Molecular recognition of a HigB family toxin by a nanobody

The surface covered by the nanobody is a stretch of β-strands, flanked by loops and short helical segments, on a type II toxin-antitoxin HigB family toxin from Spirochaetota. No laboratory measurement is involved: every structure and outcome here comes from computation.

Target sequence: MLMNLMNEAKMLKETKRYSAVKKDLDVFRAKLKKCKATCFQEFKEDFPSADQVGNKTIAVCIDIRGNNYRLIIENFYALQRTYFVKFMNHKDYDRKYRS

Starting nanobody: QVQLVESGGGLVQAGGSLRLSCAASGYTLNNAPVGWFRQAPGKEREGVAAMSSLLEVSLYADSVKGRFTISRDKGKNTVYLQMDSLKPEDTATYYCAAALSKDSRSGYDQWGQGTQVTVSS

Residues are numbered sequentially along each chain, without an antibody scheme. At the outset, the binder's CDR2 loop lies across the target's Glu74, Phe76, Tyr83 and Val85, while CDR3 reaches the target's Phe40, Gln52 and Asn55. Every swap is made in the binder, and each trial is built on and compared with the best design so far, the current lead.

The first trial swaps Ser53 to Gly and Lys102 to Val, and predicted binding deteriorates. Ser53 hydrogen bonds to the target's Glu74 through both backbone and side chain, and Lys102 rests against the target's Asn55. The variant cannot be placed with confidence, and this pairing does not show which swap is responsible.

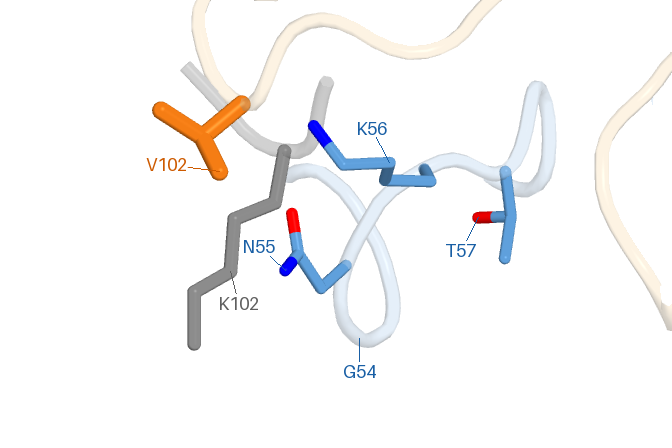
Lys102 to Val near the target's Asn55 and Lys56, with the old side chain gray, the new one orange and target residues blue. In every panel, a dashed line is a polar contact in that particular model; a bond that most other predictions lack is treated as absent in the text.

The variant with Ser52 to Arg and Gly107 to His is predicted to bind less strongly. Ser52 hydrogen bonds to the target's Glu74 and lies against its Phe76, whereas Gly107 only grazes its Thr57. No reliable complex emerges. Arginine could complement the glutamate's charge but may be too long, although the histidine could also be at fault.

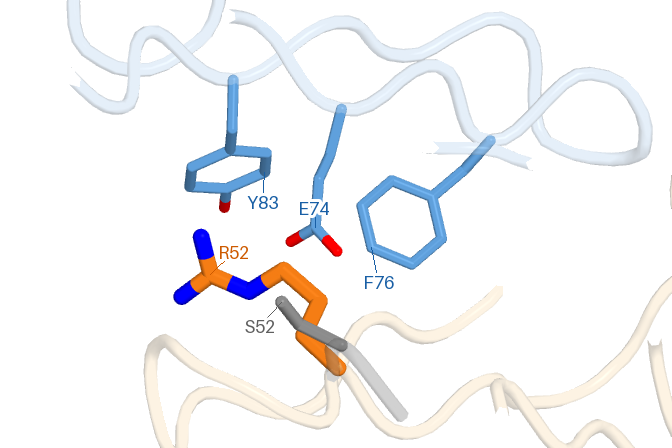
Ser52 to Arg, overlaid on the earlier pose, with the target's Glu74, Phe76 and Tyr83.

Swapping Ser52 to Met and Ser104 to Tyr is expected to weaken binding. Again the nanobody's position becomes uncertain. Ser104 has no steady contact to lose, which casts suspicion on methionine: it is bulkier than serine and has no hydroxyl for the target's Glu74.

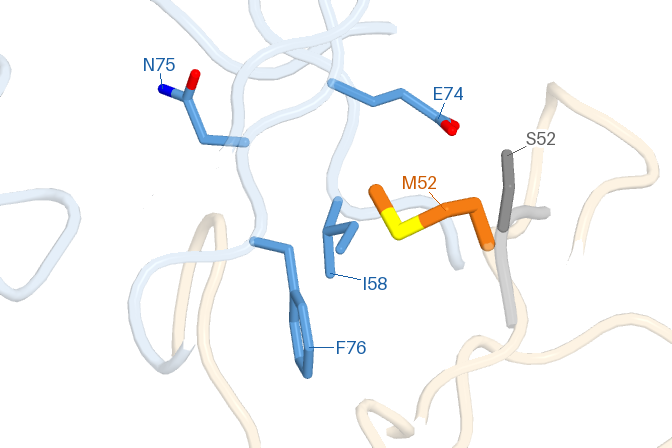
Ser52 to Met with the target's Ile58, Glu74 and Phe76.

With Ser101 to Arg, predicted binding persists essentially unchanged. Serine brushes the target's Thr57, and arginine only skims Thr57 and Asn55. The added charge apparently finds no partner, and the starting design remains the current lead.

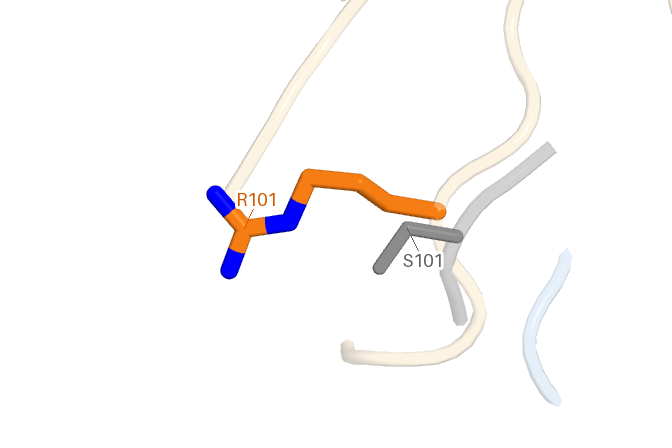
Ser101 to Arg, with no target residue near enough to be drawn.

The variant with Ser52 to Glu and Ser53 to Asp is predicted to bind more weakly. Both serines hydrogen bond to the target's Glu74, and their replacements yield no dependable complex. Like charges plausibly repel, since two carboxylates now stand where hydroxyls served an acidic partner.

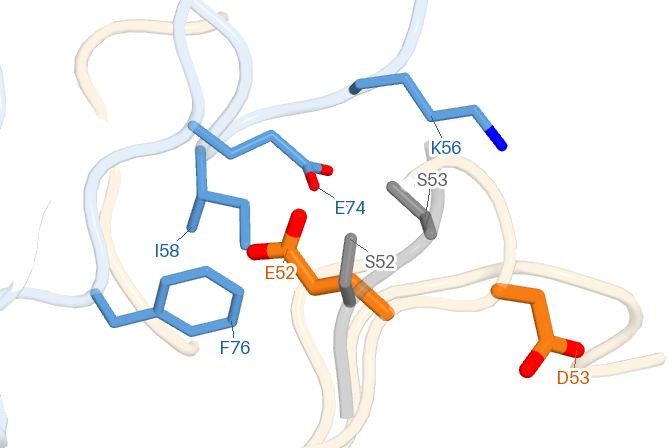
Ser52 to Glu and Ser53 to Asp, overlaid on the earlier pose, with the target's Lys56, Glu74 and Phe76.

Swapping Ser106 to Ala and Gly107 to Asn is expected to leave binding about the same. Alanine, like serine, only grazes the target's Cys39. Asn107 gains contact with the target's Tyr77, but the binder's Arg105 loses its backbone hydrogen bond to the target's Phe40. Gain and loss may cancel, and neither swap is kept.

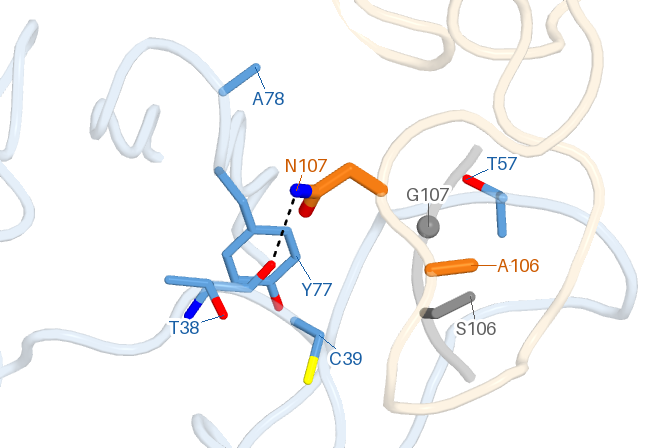
Ser106 to Ala and Gly107 to Asn with the target's Cys39, Thr57 and Tyr77.

For Ala50 to His with Ser53 to Tyr, modelled binding deteriorates. Ala50 sits against the target's Phe76, and Ser53 beside its Lys56 and Glu74. The variant has no trustworthy placement, suggesting that a ring at one or both positions crowds a close fit.

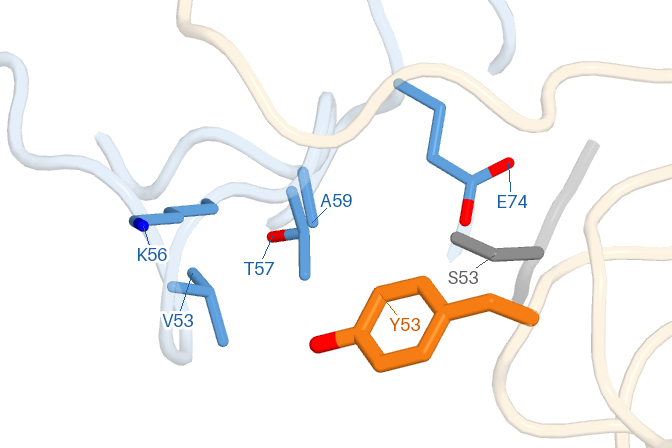
Ser53 to Tyr with the target's Lys56, Ala59 and Glu74.

The variant with Leu54 to Pro and Leu59 to Asp is predicted to bind less strongly. Leu54 touches the target's Lys56, Ala59 and Val85 and makes a backbone hydrogen bond to Glu74. Leu59 covers the target's Phe76, Arg81 and Tyr83. Proline lacks a backbone NH, and aspartate is a poor cover for aromatic rings, so either could explain why no convincing complex forms.

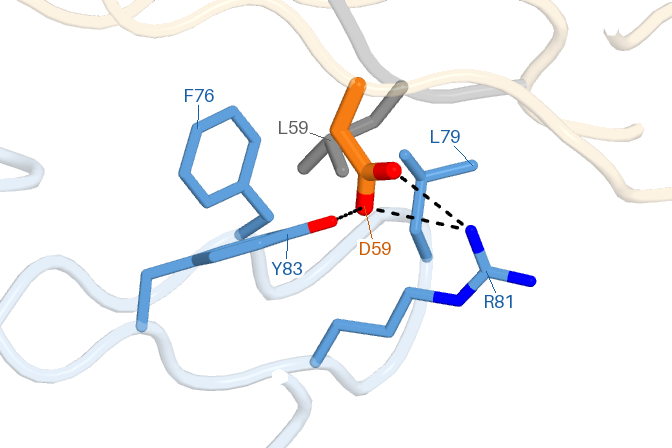
Leu59 to Asp with the target's Phe76, Arg81 and Tyr83.

Swapping Leu59 to Tyr and Ser101 to Gly is expected to weaken binding. The variant's position is again unresolved. Because Ser101 makes so little contact, the likelier cause is tyrosine fitting poorly where leucine meets the target's Phe76 and Tyr83.

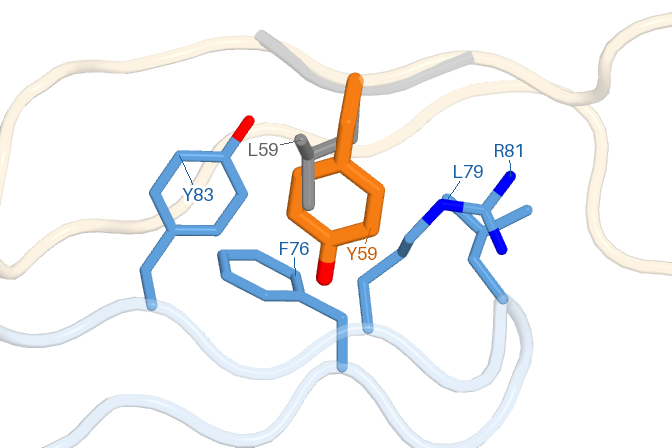
Leu59 to Tyr, overlaid on the earlier pose, with the target's Phe76, Arg81 and Tyr83.

With Ser53 to Gly alone, predicted binding declines. This swap suffices to make the placement unreliable, so it could account for the first trial. Glycine removes the hydroxyl that bonds to the target's Glu74 and may also loosen the loop.

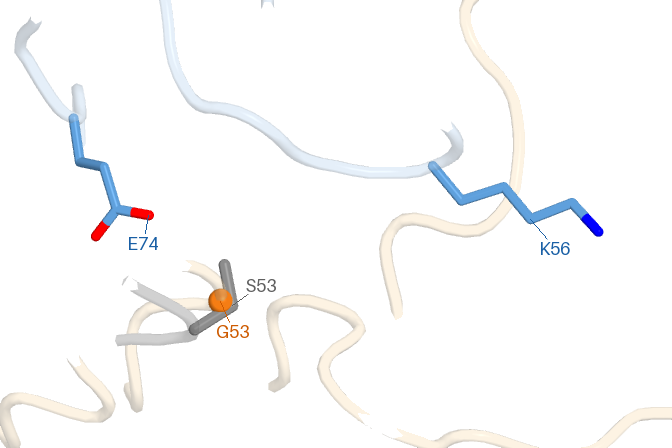
Ser53 to Gly with the target's Lys56 and Glu74.

The Ser106 to Tyr variant is predicted to bind far more strongly. Where serine only brushed the target's Cys39, tyrosine lies against its Ala78 and forms a backbone-to-backbone hydrogen bond with its Thr38. The binder's Val57 now meets the target's Tyr83, and the binder's Asp103 contacts the target's Cys39 and bonds to the Phe40 backbone, while Arg105 gives up its bond there. The ring seems to settle CDR3 against the toxin, and this variant becomes the current lead.

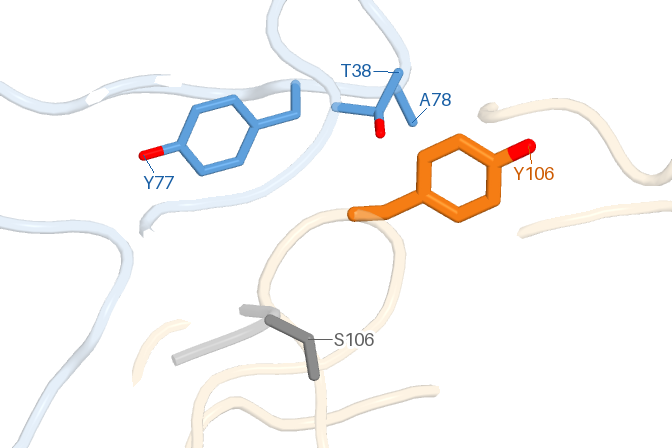
Ser106 to Tyr, with the old binder overlaid on the new pose, near the target's Thr38, Tyr77 and Ala78.

Swapping Leu59 to Trp is expected to weaken binding greatly. Leucine fits against the target's Phe76 and Tyr83, but tryptophan leaves no credible complex. Together with the aspartate and tyrosine variants, this suggests a site that needs a nonpolar side chain of moderate size.

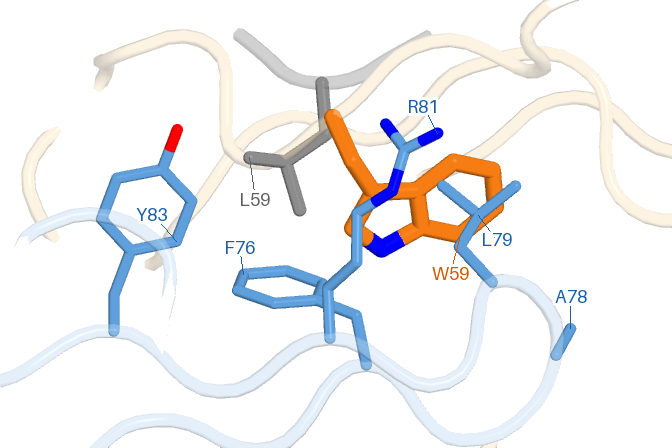
Leu59 to Trp, overlaid on the earlier pose, with the target's Phe76, Arg81 and Tyr83.

With Leu55 to Ile, predicted binding holds about steady. Both isomers contact the target's Tyr83 and Val85, so this hydrophobic patch appears to accept either branching pattern. Leucine stays.

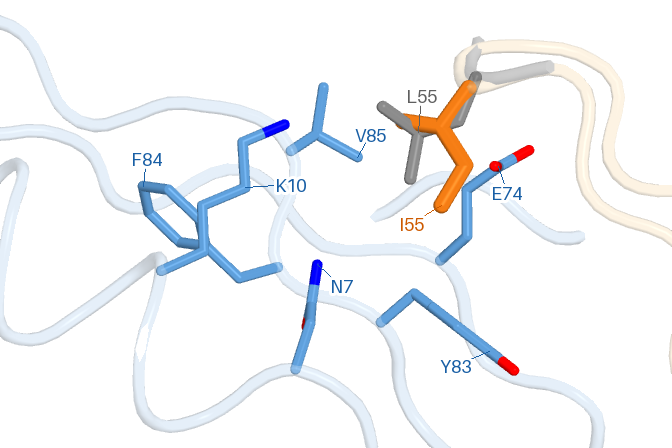
Leu55 to Ile with the target's Tyr83, Phe84 and Val85.

The Tyr106 to Asp variant is predicted to bind far less strongly. The contacts with the target's Thr38 and Ala78 vanish, leaving a faint touch on Cys39. In CDR2, the binder's Ser53 and Leu54 also lose their hydrogen bonds to the target's Glu74. Replacing the ring with a small charged group apparently unsettles the wider interface.

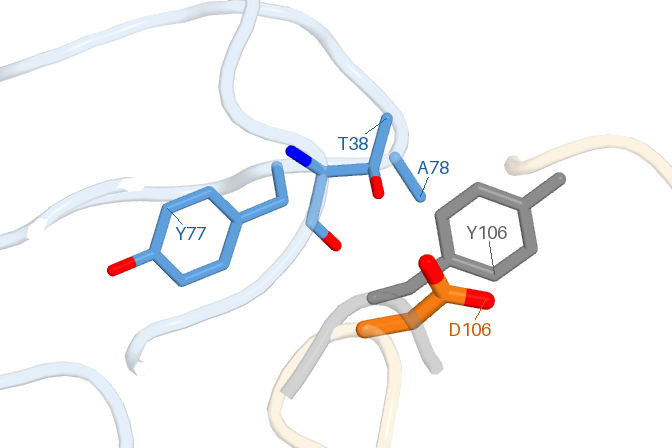
Tyr106 to Asp with the target's Thr38, Tyr77 and Ala78.

Swapping Val57 to Ile and Ser101 to Gly is expected to strengthen binding. Isoleucine keeps valine's contact with the target's Tyr83 and offers slightly more nonpolar surface. Position 101, which only skimmed the target's Asn55, now makes a backbone hydrogen bond to its Gln52. Either may contribute, and both enter the current lead. The result also reinforces the suspicion that Tyr59 caused the earlier decline seen alongside Gly101.

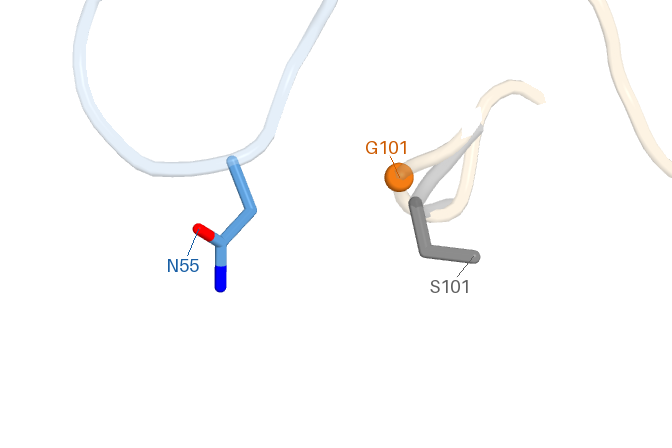
Ser101 to Gly with the target's Asn55.

For Ser104 to Gly with Tyr106 to Phe, predicted binding improves. Phenylalanine keeps the backbone bond to the target's Thr38 and the contact with Ala78, though it no longer rests against Thr38, so the tyrosine hydroxyl seems dispensable. Position 104 still only grazes the target's Cys39, while the binder's Tyr108 newly meets the target's Ile58. Glycine may let the loop adjust, but the two effects cannot be separated. Both swaps are kept.

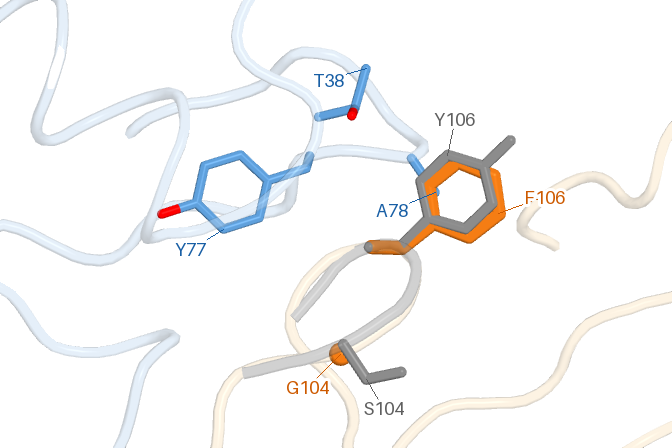
Tyr106 to Phe and Ser104 to Gly with the target's Thr38, Tyr77 and Ala78.

This last variant is the best design overall, with a confidently modelled interface and predicted binding far stronger than at the start. It carries Val57 to Ile, Ser101 to Gly, Ser104 to Gly and Ser106 to Phe.

Final nanobody: QVQLVESGGGLVQAGGSLRLSCAASGYTLNNAPVGWFRQAPGKEREGVAAMSSLLEISLYADSVKGRFTISRDKGKNTVYLQMDSLKPEDTATYYCAAALGKDGRFGYDQWGQGTQVTVSS

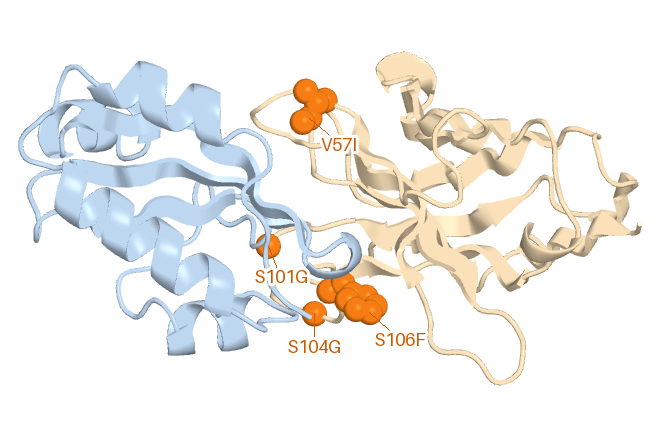
The whole final complex, with the target pale blue, the binder pale orange and side chains that differ from the start as orange spheres.

The predictions favor a binder that surrounds the target's Glu74 with hydrogen bond donors, supplied by serines at 52 and 53 and the backbone of residues 53 to 55. The neighboring Phe76, Tyr83 and Val85 of the target suit aliphatic side chains: Ala50, Leu54, leucine or isoleucine at 55, Ile57 and Leu59. The binder's Asp62, never varied, forms a salt bridge with the target's Arg81.

In CDR3, the predictions favor an aromatic ring at 106, against the target's Ala78 and with its backbone bonded to Thr38. The binder's Asp103 bonds to the backbone of the target's Phe40 and Gln41, and glycines at 101 and 104 appear compatible with this arrangement. The changes to avoid are removing the Ser53 hydroxyl, placing tryptophan at 59 and placing aspartate at 106. On the less direct evidence of paired swaps, the same caution applies to bulky or acidic residues at 52 and 53, proline at 54, and aspartate or tyrosine at 59.